The binder covers a surface of a PknH-like extracellular domain-containing protein from Actinokineospora where an extended loop, neighbouring strands and a largely nonpolar stretch of helix meet. All structures here are computed, and each effect on binding reflects how a prediction rates the interface, with nothing measured.

Target sequence: MINNPDAHLSYRVPTNWQVDATAKPTVAGVDFSGTAAYGSYTCGGTGYSRAFATSATAQNPSDKDITAEKTAKTFTAAFSRVYFPGATVAEPDIRQLEVGGKKAVVATAVVTAKPADPTCASTRGEVAILAIDLDNATADRPRGIALLVVAADLAGGPQTPAPMTEAAVDAILSGATLR

Starting nanobody (VHH): QVQLQESGGGLVMTGGSLRLSCAVSGRTGSIFNVAWFRQAPGKEREFVSGMLWFVNRTYSADSVKDRFTISRDKTKNTVYLQMNSLKPEDTAVYYCAAPLSYDGLPLSDPRAYDYWGQGTQVTVSS

Here is the predicted structure of the unmutated complex.
């Protein structure tokens, strides 16, 4: 169980993942934390990881309306470019749901790569983001969107550490709870 | 604020090796990635190699990927560039860089980076 007060959510990862409290990337001005990763390896002098998850609350400090769907699309694109550089990123699949009585979406972008050495690097992956509209806007505070990001290899690279499955990624997202 | 300081440059013969260091200090908890760039006289800065800070992912330009290895010592907040099989065309000032925040530009684009070191000269002679 990873509890992240800054993201207003908790989530679970498989037991072979490692939590890294020092990993706090800033993306598009949003500070992510509660980070966990799986499957670090080196191949051909290059470092790889099979998957990671991280979380945050995004807020709109300007007059622009922020939505769970727009936020999920923004961060899906950003994390896909970084974690899978040069790969082809499919248009994200968007599905609507509720989490803790709040409107939410899951955005999933499938990534296809043609690496020079598919025994070292993934050939297929995904970035999947749960975005929850916290509906906490007041006269004094902007609305917040809680985010859980998972990026994962789905195919290619070495047999060990094994890539994730789509089902395992979905389990991480579906197990998230508001806090 | 993040501060970056390179060291380890120098003169080396073709085929030789050097190890560059980039000491990273300040508010290092929010760093997204660290990258090495180089600039030869009369040329634009070009991406050499980079790594994500929050997960084990490294990237290198095609021209160096078989010869250069980027790594990190988390206990010292230091990033290394191990350069092997050096060629005269590797002669340049080498810079390490980090962004304030990732905003969607490619990691190979120097405009993605807000904090830069002062540079260290690498000279590869025949």
């Amino acid at each position: 169980m990873i509890n992240n007060p800054d993201a207003h959510l908790s989530y679970r990862v498989p037991t072979n993942w490692q939590v890294d409290a020092t990993a706090k990337p800033t993306v598009a001005g949003v500070d992510f934390s509660g980070t966990a990763a799986y499957g670090s390896y080196t191949c051909g002098g290059t470092g790889y990881s099979r998957a990671f998850a991280t979380s945050a609350t995004a807020q709109n400090p300007s007059d622009k309306d922020i939505t769970a769907e727009k936020t999920a699309k923004t961060f899906t694109a950003a994390f896909s470019r970084v974690y899978f550089p040069g790969a082809t990123v499919a248009e994200p699949d968007i599905r609507q749901l509720e989490v803790g009585g709040k409107k939410a979406v899951v955005a999933t972008a499938v990534v296809t790569a043609k690496p020079a050495d598919p025994t070292c690097a993934s050939t297929r992956g995904e970035v999947a983001i749960l975005a929850i509209d916290l509906d906490n806007a007041t006269a004094d505070r902007p609305r917040g969107i809680a985010l859980l990001v998972v990026a994962a290899d789905l195919a290619g690279g070495p047999q060990t550490p094994a890539p994730m499955t789509e089902a395992a990624v979905d389990a991480i997202l579906s197990g998230a709870t508001l806090r | 604020q993040v501060q970056l300081q390179e060291s380890g440059g120098g003169l080396v013969m073709t085929g030789g090796s050097l190890r560059l260091s980039c000491a990273v200090s300040g508010r290092t908890g929010s760093i997204f990635n660290v990258a090495w760039f180089r600039q030869a006289p009369g040329k634009e800065r070009e991406f050499v190699s980079g790594m994500l800070w929050f997960v084990n992912r490294t990237y290198s330009a095609d021209s160096v990927k078989d010869r250069f290895t980027i790594s990190r010592d988390k206990t010292k907040n230091t990033v290394y560039l191990q350069m092997n099989s050096l060629k005269p065309e590797d002669t340049a000032v080498y810079y390490c860089a980090a962004p304030l925040s990732y905003d969607g530009l490619p990691l190979s684009d120097p405009r993605a980076y807000d904090y830069w070191g002062q540079g260290t000269q690498v000279t590869v002679s025949s």

Residues are numbered sequentially along each chain, without an antibody scheme. At the start, CDR2 pairs with the backbone of target G47 to S49 and lies against V82 and Y83 of the helix. CDR1 and CDR3 reach between that helix and the target loop around T26. Mutations are always in the binder, and each variant is compared with the reference, the best design so far.

## Variant 1: V55R

Binder V55, in CDR2, rests against target Y83. Taken on its own, V55R is predicted to disfavor binding strongly and is dropped. No reliable binding pose emerges, probably because a long, charged side chain fits poorly where a compact one met an aromatic ring.

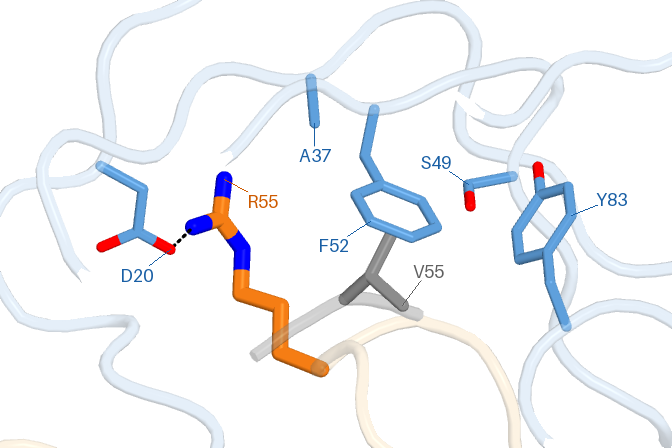
V55R near target S49, F52 and Y83, with the old side chain in gray, the new one in orange and target residues in blue. These views use one predicted model apiece and draw its polar contacts as dashes; only those that persist from model to model count as bonds in the text.

## Variant 2: F54G, T58S, Y102V

Binder F54 touches target A23, P25 and F52, while binder T58 hydrogen-bonds to the backbone of target G47. In CDR3, Y102 pairs with the backbone of target T26 and A28 and lies against V27, A78 and V82. The prediction is a large regression from the reference, which stays. The binder cannot be placed with confidence. Losing two aromatic rings is a plausible cause, though no mutation is isolated.

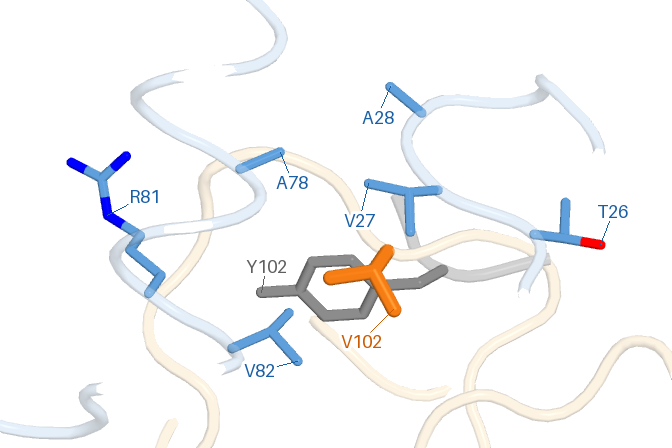
Y102V with target T26, V27, A28, A78 and V82.

## Variant 3: F54W

Binder F54 sits among target A23, P25 and F52. With F54W, the binder is expected to bind about as tightly, and the reference keeps phenylalanine. Tryptophan retains those partners and reaches target F79, but binder R57 loses a hydrogen bond to target S49, and binder S101 its packing against target T26. The site seems to have room for a larger ring without rewarding it.

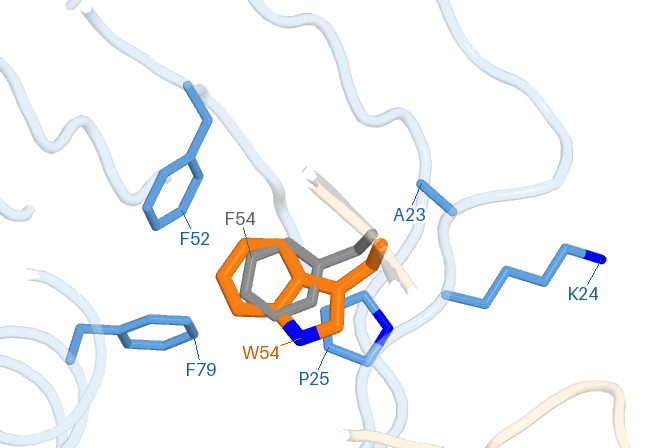
F54W with target A23, P25, F52 and F79.

## Variant 4: Y59V, L100F

Binder Y59, in CDR2, leans on target P85, and L100, in CDR3, grazes target T26. Together, these mutations are predicted to disfavor binding and are not kept. Neither new residue holds a contact, and binder V55 loses its packing with target Y83. Valine may be too short to replace a ring against proline, although L100F could contribute.

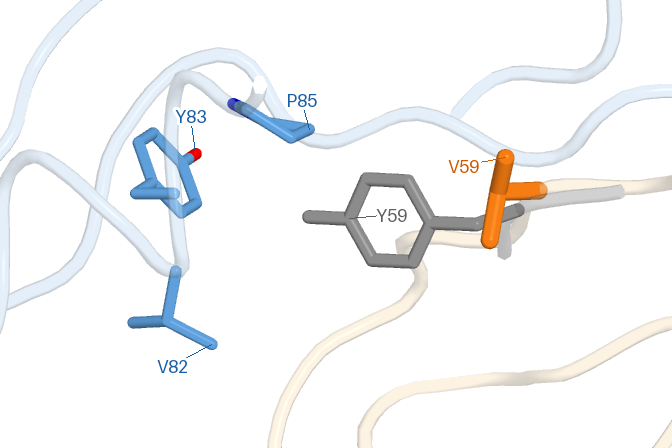
Y59V with target V82, Y83 and P85.

## Variant 5: G104I

The backbone of binder G104, in CDR3, hydrogen-bonds to target R81. G104I is computed to fall far below the reference and is discarded. Isoleucine only brushes that arginine, and the bond is gone. The loop may need a backbone shape that glycine adopts easily and a branched residue resists.

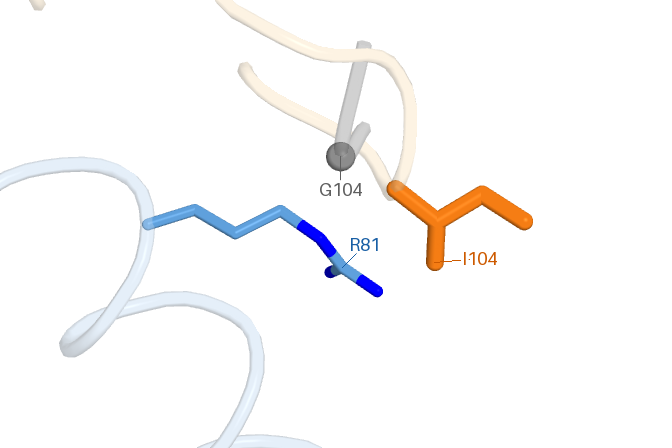
G104I with target R81.

## Variant 6: L52I, N56I, Y59E

In CDR2, L52 touches target V82 and Y59 touches target P85. Binder N56 lies along target G47 and Y48, hydrogen-bonding to S40, Y41, Y48 and S49. With these mutations, the binder is predicted to bind much less tightly, so the reference stands. Without a dependable pose, the contacts cannot show which change is responsible.

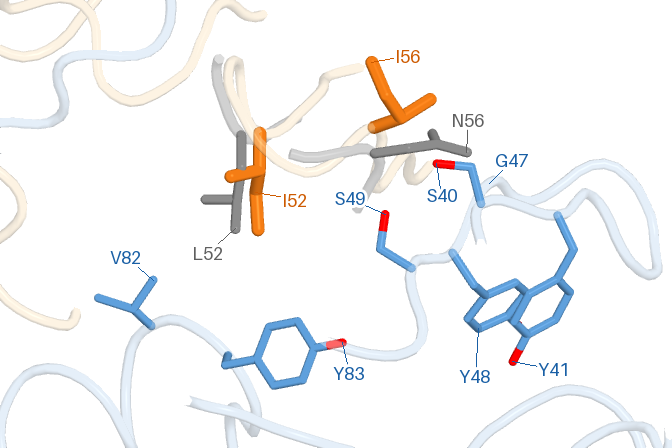
N56I and L52I with target S40, G47, Y48, S49 and V82.

## Variant 7: N56F, S101K, L107F

Binder N56 holds its polar network on the target strands. In CDR3, S101 touches target T26 and bonds to the backbone of target A28 and G29, while L107 skims target V82. As a set, the mutations appear binding-neutral in the prediction and are not adopted.

Binder F56 lies against target S40 and G47 and keeps the backbone bonds to S49, and binder F54 gains target V82. Binder K101 keeps only target T26, F107 remains marginal, and Y102 loses its bond to target A28. Added packing may offset lost hydrogen bonds.

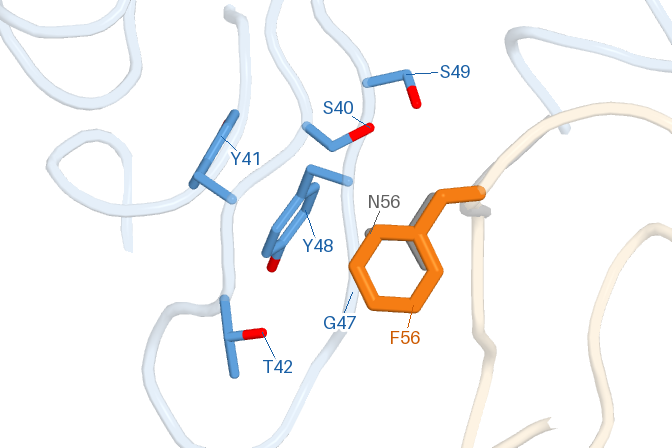
N56F with target S40, G47, Y48 and S49.

## Variant 8: F54Y, G104S

Binder F54 nestles against target A23, P25 and F52, and binder G104 bonds to target R81. This pair is a large predicted step back from the reference and is set aside. The complex has no trustworthy pose. A hydroxyl in a nonpolar site or the loss of glycine's flexibility could each be responsible.

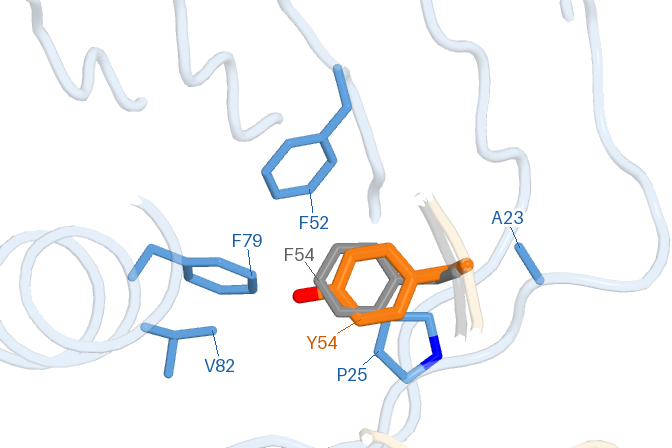
F54Y with target A23, P25, F52 and F79.

## Variant 9: G29M, I31L, V55G, G104H

In CDR1, G29 lightly touches target T22 and K24, as I31 does target P25. Binder V55 meets target Y83, and binder G104 bonds to target R81. With all four mutations, modelled binding is far weaker, and none is kept. No convincing pose is found. Suspicion falls on positions 55 and 104, where earlier single mutations were costly.

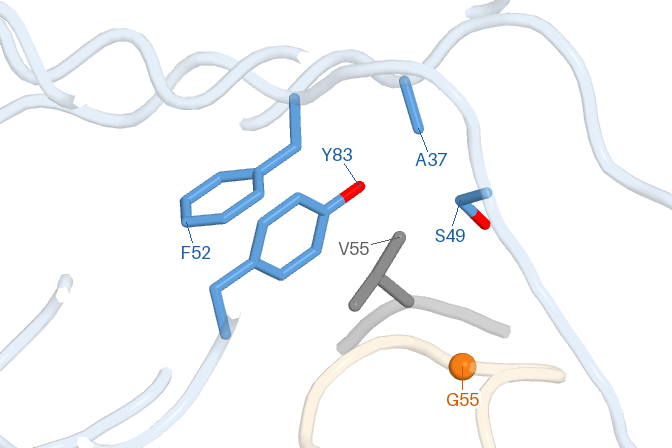
V55G, with the variant laid onto the earlier design's pose, near target S49, F52 and Y83.

## Variant 10: S30K, N56F, L107F

The backbone of binder S30, in CDR1, bonds to target T26. Binder N56 bonds to the target strands, and L107 just reaches target V82. Taken together, the mutations are predicted to favor binding, and this variant becomes the reference.

Binder K30 forms a salt bridge with target D31, F56 covers target S40 and G47, and F107 and F54 both press on target V82. Binder R57 and S101 lose hydrogen bonds to the target backbone. Since variant 7 shares both new phenylalanines, the salt bridge is a likely contributor, though that variant also differs at position 101.

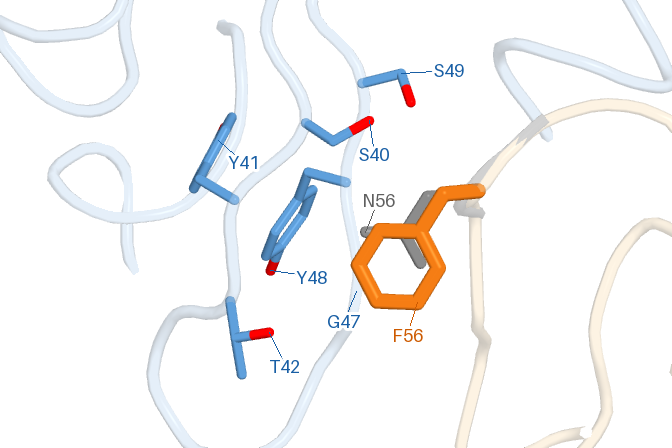
N56F beside target S40, T42, G47 and S49.

## Variant 11: S108Y

Binder S108, in CDR3, has no stable contact with the target. S108Y is a computed improvement on the reference and is carried forward. Tyrosine makes no stable contact either, and binder R57 loses its hold on target Y83, so the contacts do not explain the gain.

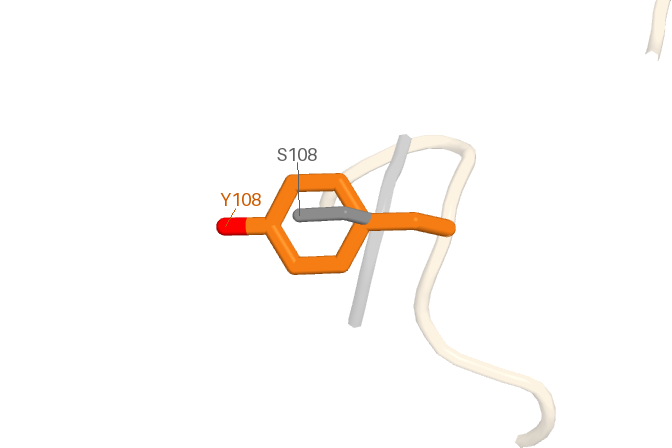
S108Y, with no target residue close enough to draw.

## Variant 12: G29D, S101K

Binder G29 grazes target T22 and K24, and binder S101 rests on target T26. With both mutations, the binder is expected to bind more tightly and becomes the reference. D29 has no lasting target partner, and K101 keeps the contact serine made. The reason is not evident from the contacts.

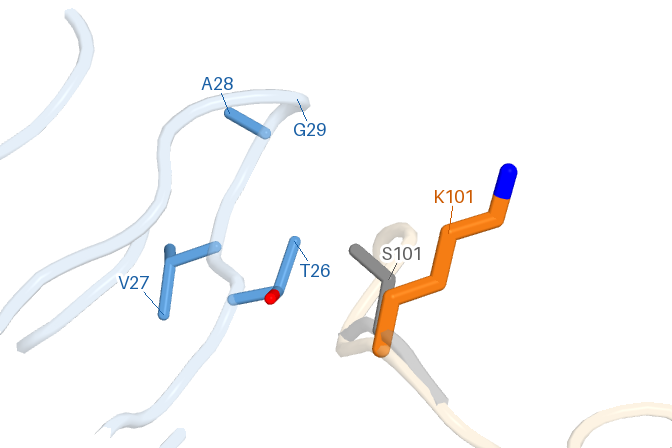
S101K with target T26, V27, A28 and G29.

## Variant 13: K30R, L52T, F56I, G104V

Binder K30 now bonds to target T26 as well as D31, and F56 lies on target S40 and G47. Binder L52 and G104 only brush target V82 and R81, respectively. In combination, the mutations are predicted to disfavor binding heavily and are dropped. The pose is uncertain. Valine at 104 may repeat the difficulty seen with isoleucine, but the other changes cannot be excluded.

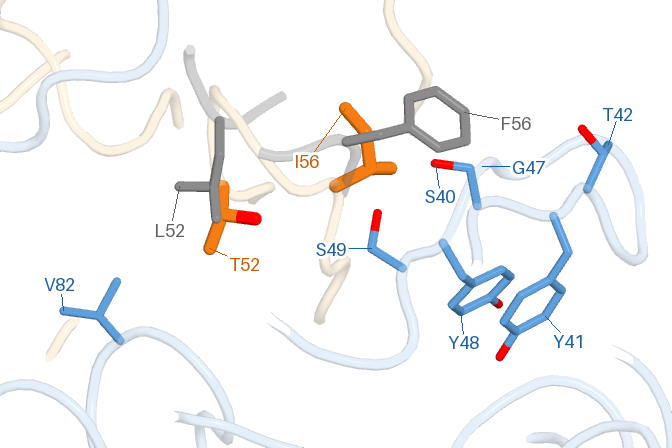
F56I and L52T with target S40, G47, S49 and V82.

## Variant 14: N33R, V34A, P99T, D114S

Binder N33 and V34, in CDR1, and P99 and D114, in CDR3, have no consistent target contacts. The variant is a predicted improvement on the reference and replaces it. The new residues also lack such contacts, and binder F32 loses target V27. An indirect effect on loop shape is possible, but the contacts offer no explanation.

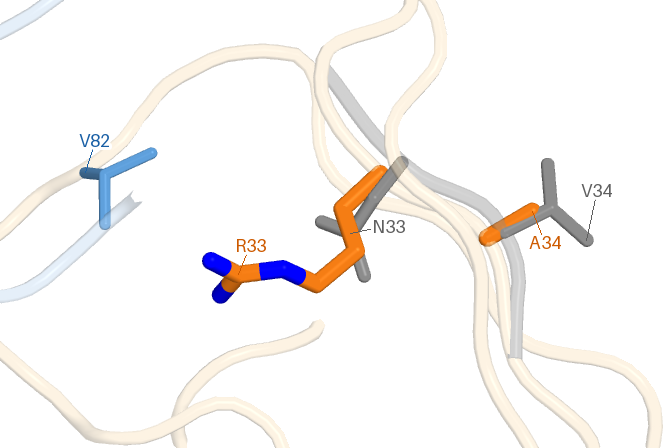
N33R and V34A with target V82.

## Variant 15: F32Y, R33K, F56Y

Binder F32 touches target P25 and V82, R33 has no steady target partner, and F56 covers target S40 and G47. With these mutations, the binder is predicted to bind far less tightly, and the reference is unchanged. Binder Y56 adds a hydrogen bond to target T42 and K33 stays unengaged, while Y32 and L52 both lose their packing with target V82. That loss may outweigh the new bond, although the mutations are not tested separately.

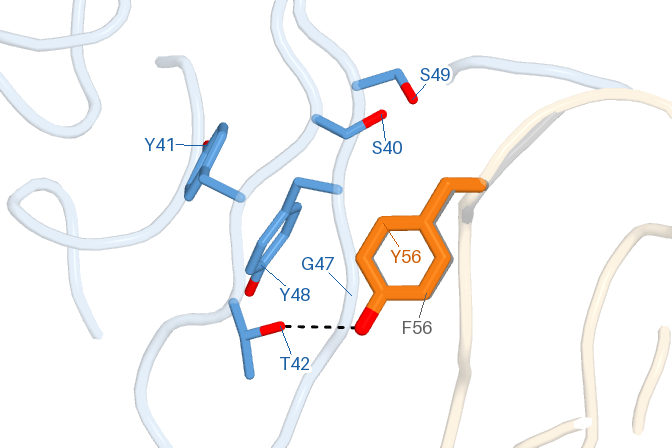
F56Y with target S40, T42, G47 and S49.

## The final design and what the target favors

The best design is variant 14, which carries G29D, S30K, N33R, V34A, N56F, P99T, S101K, L107F, S108Y and D114S. Its interface is confidently modelled, and its predicted binding is far better than that of the starting nanobody.

Final sequence: QVQLQESGGGLVMTGGSLRLSCAVSGRTDKIFRAAWFRQAPGKEREFVSGMLWFVFRTYSADSVKDRFTISRDKTKNTVYLQMNSLKPEDTAVYYCAATLKYDGLPFYDPRAYSYWGQGTQVTVSS

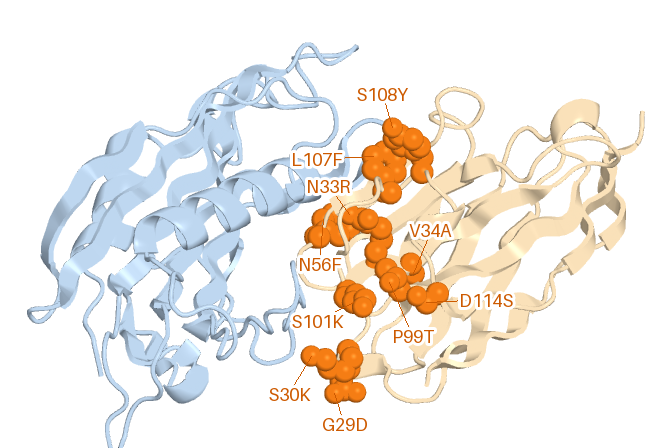
The final complex, with the target in pale blue, the binder in pale orange and side chains that differ from the start as orange spheres.

The predictions favor nonpolar cover for target P25, F52, V82, Y83 and P85. The binder supplies it with aromatic F32, F54, Y59, Y102 and F107 and aliphatic L52 and V55. Backbone pairing holds binder 56 and 58 to target S49 and G47, and binder 102 to target T26 and A28. Position 54 accepts phenylalanine or tryptophan, and 56 works with asparagine or phenylalanine. The higher-ranked designs place lysine at 30, opposite target D31, and framework K74 pairs with target D20 in both the first and final designs. Tyrosine at 108 is favored for reasons the contacts leave open.

The predictions argue most directly against arginine at 55 and isoleucine at 104, and every variant that replaces G104 fares far worse. Evidence from combined mutations also cautions against removing the rings at 54, 59 and 102, placing isoleucine at 56, or adding hydroxyls to the phenylalanines at 32, 54 and 56.